Researcher: The target is the archaeal DNA-directed RNA polymerase subunit Rpo11, with this sequence: MPVKVLKNEGRELRLRISGESHTTLQLFRSRLNESKDVEYANYFQNHPDLDEPELYIRASEGKSAEKVFKRLCSDISKELSKLKL

The starting binder is a nanobody, numbered sequentially along its chain: QVQLQESGGGLVQAGGSLRLSCTYSGQVSSIGTMGWFRQAPGKERETVATILLVVDVTQYADAVKGRFTISRDNAKDTVYLEMNSLKPEDTAVYYCASGRGLFNLGGWDNWGQGTQVTVSS

The two are predicted to dock like this:
Amino acid sequence: MPVKVLKNEGRELRLRISGESHTTLQLFRSRLNESKDVEYANYFQNHPDLDEPELYIRASEGKSAEKVFKRLCSDISKELSKLKL
Amino acid sequence: QVQLQESGGGLVQAGGSLRLSCTYSGQVSSIGTMGWFRQAPGKERETVATILLVVDVTQYADAVKGRFTISRDNAKDTVYLEMNSLKPEDTAVYYCASGRGLFNLGGWDNWGQGTQVTVSS
């Protein structure tokens, strides 16, 4: 799995993500911060040549960050399938 | 390096069923997508079914919807293709493939050797 869970505590999720481009991480950040279910999201990479990026999500009150992330992955997958590449 | 091994192919009569297995090994941590493909003699390889491993989202070719099911077993690093109501036109070599990242944006970069499925009338 290209995702390693670093923290998963209700509203907060921190993931290490393998094999994704900067473009994909920017898509995640943009989509998450547009969502009413997300208070804040961003990604971090200290050493682009050595470290894999980390994604942080803080969900809105009463929402699960894990569920928000999984829903986004499902939505992106469905959108990509419509391009029929 | 990722290695893929298909099994479960064979000869079956129309209307019958088979389950294909694909075991993946090696540097598997970056695998985010798995897929089944097939190629009949004289035809181009085509997508049969795919699965996004992080959320188990599946997609199917129209020709197999309702008859085939892709699934996975994380404990065994194995992806399955359950094929029901088989038709002679399903006859092909079936291939397992893997893609990197969450959404396979870079394409299918590892392939198995293939397993023959033959459906007789």

Modeller: All structures and binding effects here are computed, not measured.

Researcher: The first design has two substitutions, V to Y at position 54 and F to M at position 103. V54, in CDR2, touches target M1 and C73; F103, in CDR3, meets target F28, C73, I76 and L80.

Modeller: The pair is predicted to strengthen binding and becomes the baseline. Y54 lies along target M1, P2 and V3, while M103 trades target L80 for S77. A broad ring may cover the target's N-terminus better, and flexible methionine may suit the helical surface, but neither can be credited separately.

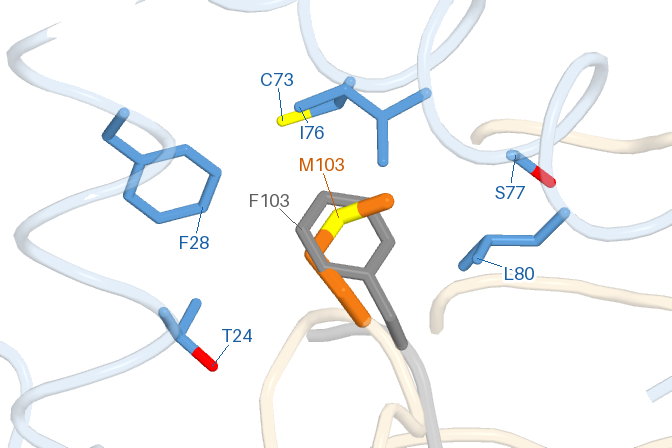
F to M at position 103 near target F28, C73, I76 and S77, with the old side chain gray, the new one orange and the target blue. These views use one predicted model apiece and draw its polar contacts as dashes; the discussion ignores those that don't recur across predictions.

Researcher: What about G to M at position 32, in CDR1? The glycine only grazes target M1.

Modeller: That is a much poorer predicted binder, with no reliable placement on the target. The loop may need glycine's small size or backbone freedom.

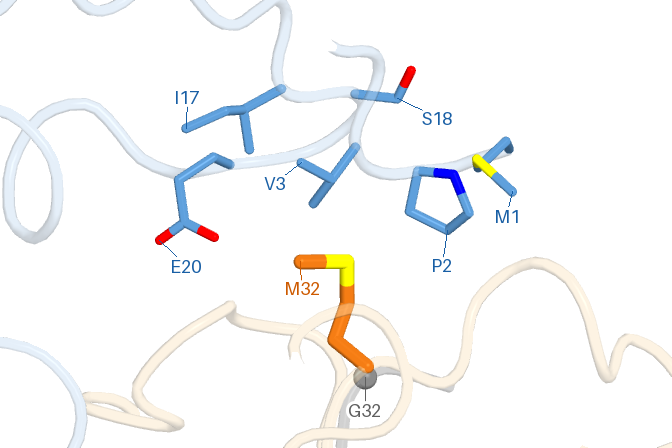
G to M at position 32, with target M1, P2 and V3.

Researcher: And L to E at position 105, where the CDR3 leucine rests against target T24 and L80?

Modeller: It is predicted to weaken binding, and the binding mode becomes uncertain. A charged carboxylate is probably ill suited to this largely nonpolar patch.

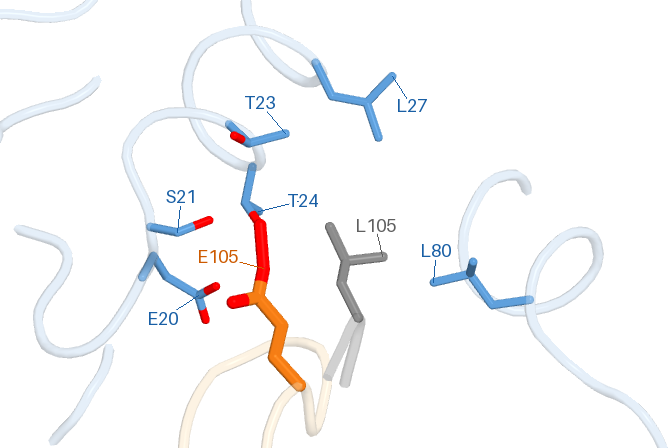
L to E at position 105, with target T24, L27 and L80.

Researcher: V57, in CDR2, contacts target C73 and S74. What does V to N at position 57 do?

Modeller: Predicted binding is essentially unchanged, so valine stays. N57 keeps only target S74, while binder L53 picks up target M1 and binder Y54 reaches target F69 and K70. Those gains may offset the loss.

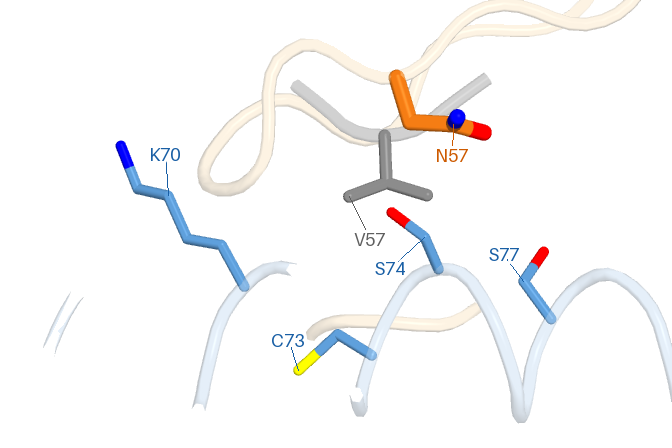
V to N at position 57, with target C73 and S74.

Researcher: Take L to F at position 102. This CDR3 leucine touches target I17 and F28, and its backbone hydrogen-bonds to target E20.

Modeller: The result is a poorer predicted binder. F102 keeps those interactions and adds target V3, F69 and C73, but binder V55 loses target C73 and binder M103 loses target S77. The ring may crowd its neighbours, so extra contact need not mean a better fit.

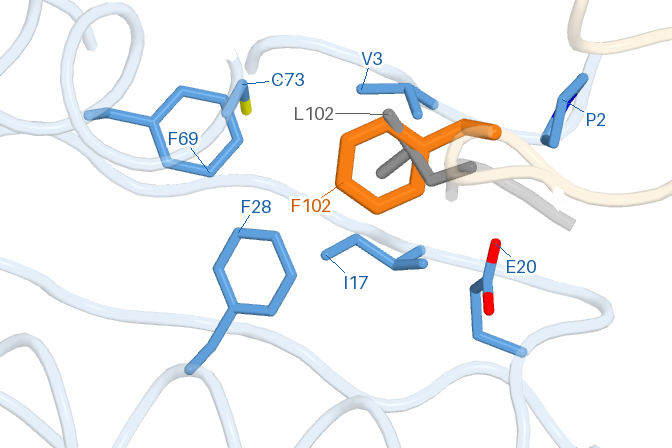
L to F at position 102, with target I17, E20, F28 and F69.

Researcher: How about S to A at position 29, in CDR1, where serine brushes target M1 and P2?

Modeller: It makes no appreciable difference to predicted binding, and serine is retained. Alanine still skims target P2, suggesting that the hydroxyl contributes little.

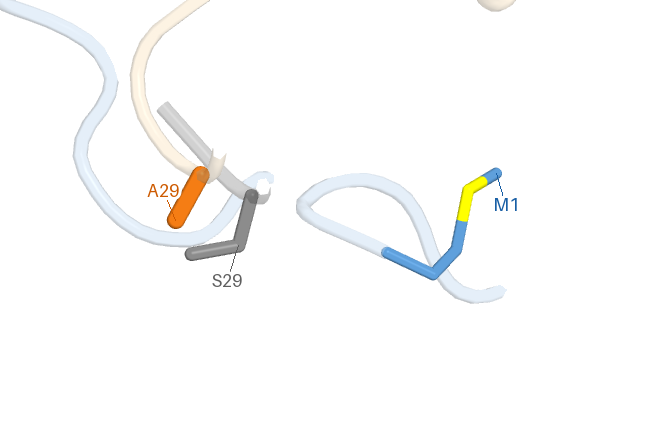
S to A at position 29, with target M1.

Researcher: Consider L to G at position 102 with L to F at position 105. L102 contacts target I17, E20 and F28; L105 contacts target T24 and L80.

Modeller: Together they are predicted to weaken binding sharply, leaving no dependable pose. Glycine removes a hydrophobic anchor and phenylalanine adds bulk; either could be responsible.

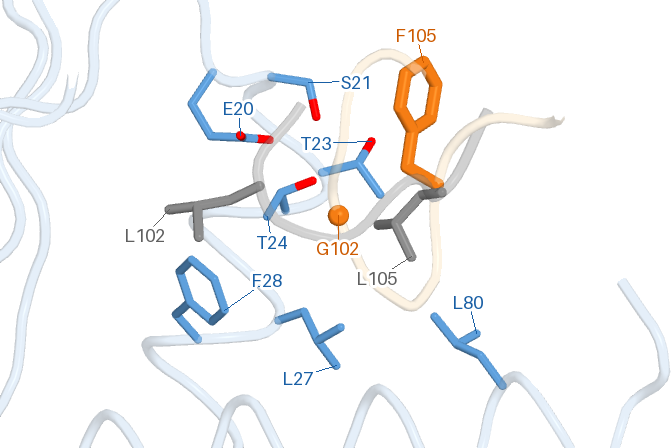
L to G at position 102 and L to F at position 105, laid onto the baseline's pose, with target E20, T24, F28 and L80.

Researcher: What happens with Y to R at position 54? The tyrosine covers target M1, P2 and V3.

Modeller: This is a far poorer predicted binder, and its position on the target is unresolved. A flexible, charged side chain probably cannot replace a ring against these nonpolar residues.

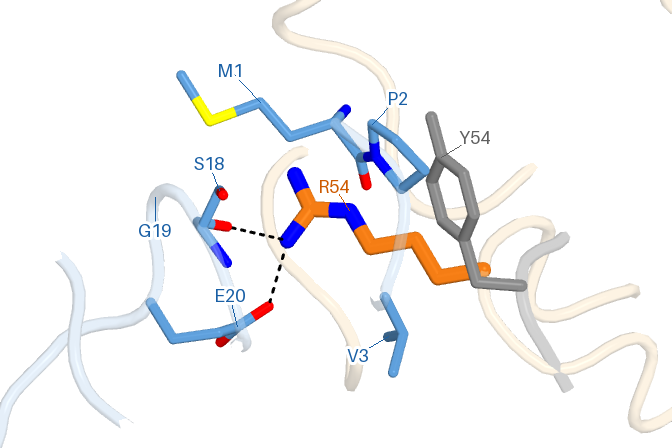
Y to R at position 54, with target M1, P2 and V3.

Researcher: Suppose we pair Y to H at position 54 with G to A at position 101. Y54 has those same contacts, and G101, in CDR3, lightly touches target M1 and E20.

Modeller: The combination is predicted to weaken binding, with no trustworthy pose. Histidine is smaller and more polar than tyrosine, and alanine may constrain the loop, but their effects cannot be separated.

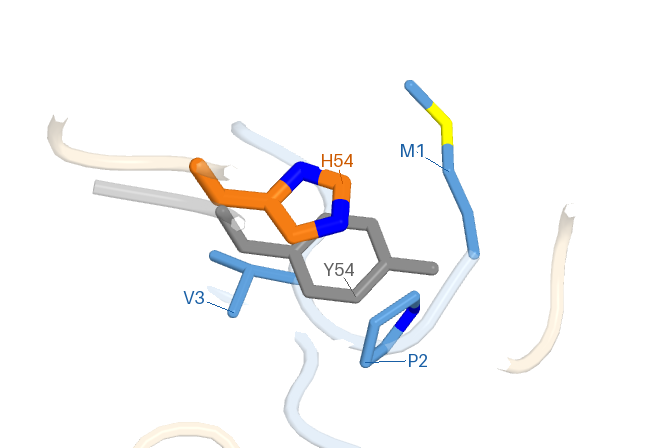
Y to H at position 54, with target M1, P2 and V3.

Researcher: L52, in CDR2, leans against target C73. How does L to V at position 52 fare?

Modeller: It gives a better predicted binder and joins the baseline. Valine itself only grazes target S77, and binder Q59 loses a hydrogen bond to the backbone of target S74. However, binder Y54 now reaches target V5, L15 and F69. The shorter side chain may let the tyrosine settle deeper among these hydrophobic residues.

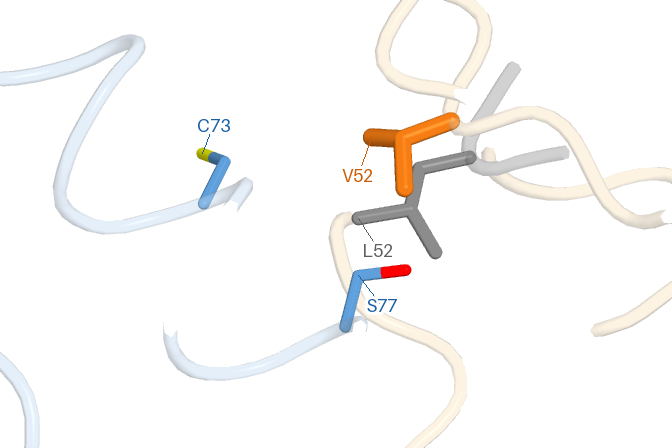
L to V at position 52, with target C73 and S77.

Researcher: What of S to M at position 30 with G to S at position 32? Both CDR1 residues have only marginal contact with target P2.

Modeller: These are predicted to weaken binding greatly. M30 meets target S18 and G19, and S32 meets target P2, but binder Y54 loses target V5 and L15, and binder L102 exchanges target F69 for other contacts. Added bulk in CDR1 may pull those anchors out of place, though neither substitution is isolated.

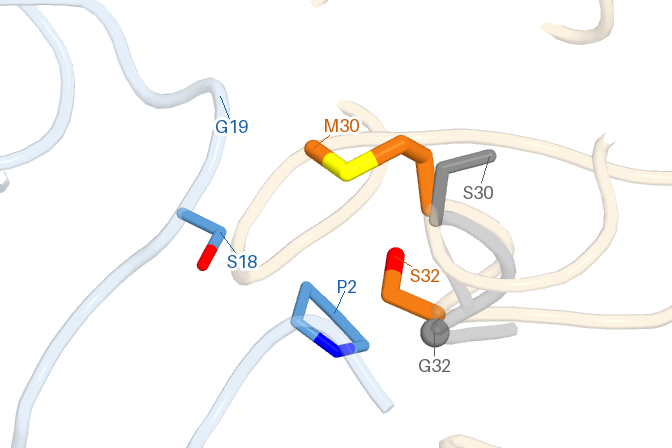
S to M at position 30 and G to S at position 32, with target P2, S18 and G19.

Researcher: With V52 present, Y54 touches target M1, V3, V5, L15 and F69. What does Y to R at position 54 do here?

Modeller: Again it yields a much poorer predicted binder without a settled pose. Burying a charge in that hydrophobic cluster is probably costly.

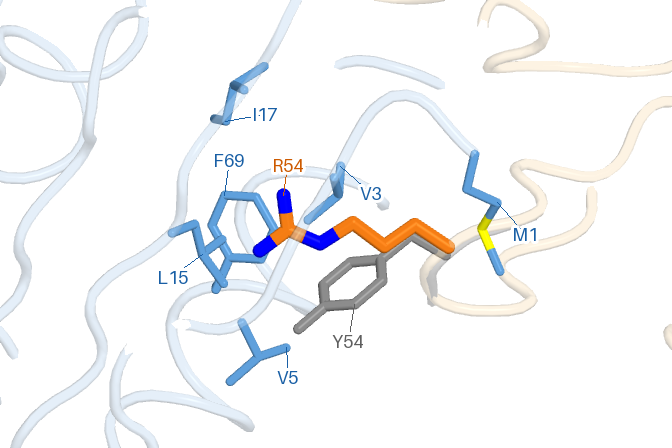
Y to R at position 54, laid onto the baseline's pose, with target V3, V5, L15 and F69.

Researcher: Now G to R at position 99, in CDR3. The glycine has no consistent contact with the target.

Modeller: Arginine is predicted to strengthen binding and is carried into the baseline. It hydrogen-bonds to the backbone of target L85, the last residue in the sequence, where a terminal carboxylate could welcome its charge. Binder N104 and L105 also gain backbone hydrogen bonds with target E20 and T24, respectively, suggesting a better seated loop.

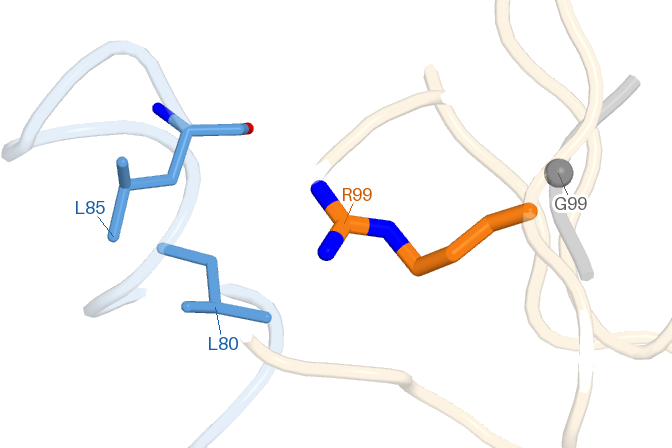
G to R at position 99, with target L80 and L85.

Researcher: How about I to M at position 31 with L to I at position 105? I31, in CDR1, skims target M1 and P2. L105 contacts target T23, T24, L27 and L80, with that hydrogen bond to T24.

Modeller: The pair makes a far poorer predicted binder whose placement is unclear. Both changes are chemically mild, so shape may matter, but this design cannot tell us where.

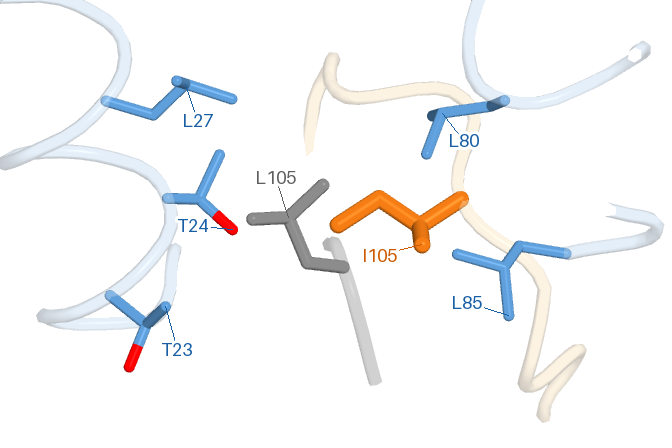
L to I at position 105, laid onto the baseline's pose, with target T23, T24, L27 and L80.

Researcher: And I to M at position 31 alone, replacing that light contact with target M1 and P2?

Modeller: By itself it is predicted to weaken binding severely, so the isoleucine at 105 is not necessarily to blame. M31 just brushes target P2, while binder Y54 loses target V5 and L15 and binder V57 loses target K70. I31 may help hold CDR2 in position.

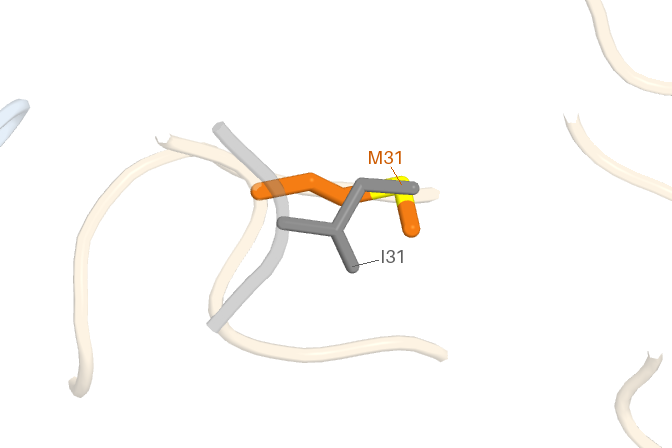
I to M at position 31, with no target residue close enough to be drawn.

Researcher: What about G to Y at position 101? The glycine lightly touches target P2, S18, G19 and E20.

Modeller: Tyrosine is predicted to weaken binding substantially, and no convincing pose emerges. CDR3 may pass too close to the target here to fit a side chain.

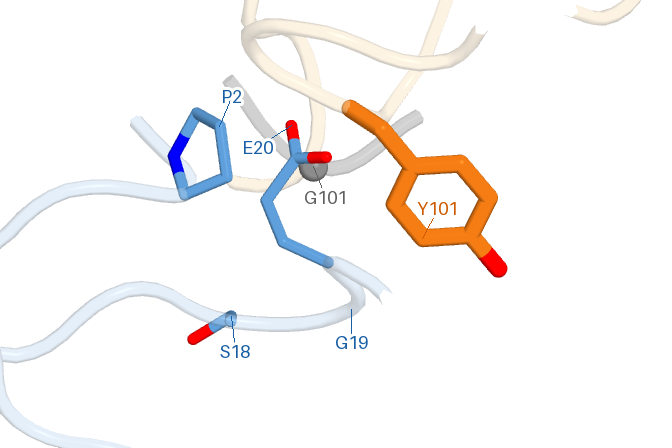
G to Y at position 101, with target P2, S18, G19 and E20.

Researcher: Which design is best overall?

Modeller: The one carrying V52, Y54, R99 and M103. It is a much better predicted binder than the start, with a moderately confident interface: QVQLQESGGGLVQAGGSLRLSCTYSGQVSSIGTMGWFRQAPGKERETVATIVLYVDVTQYADAVKGRFTISRDNAKDTVYLEMNSLKPEDTAVYYCASRRGLMNLGGWDNWGQGTQVTVSS

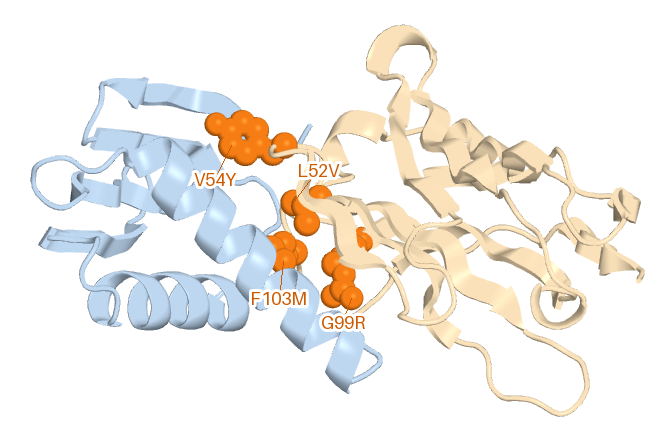
The whole final complex, with the target pale blue, the binder pale orange and side chains that differ from the start as orange spheres.

Researcher: So what does this target want from a binder?

Modeller: The predictions favor a hydrophobic centre with hydrogen bonds around it. In CDR2, they favor tyrosine at 54 against target M1, V3, V5, L15 and F69, with a compact valine at 52. Binder V55, V57 and Q59 line the helix bearing target C73, and position 57 also tolerates asparagine.

In CDR3, they favor leucine at 102 against target F28 and F69, and leucine at 105 against target T24, L27 and L80. Methionine at 103 fits between target F28 and I76, though its own benefit is unproven. The binder backbone from 102 to 104 hydrogen-bonds to target E20, while binder R99 and W108 engage target L85.

They favor keeping I31 and the glycines at 32 and 101, despite their scant contact, and avoiding arginine at 54, glutamate at 105 and phenylalanine at 102.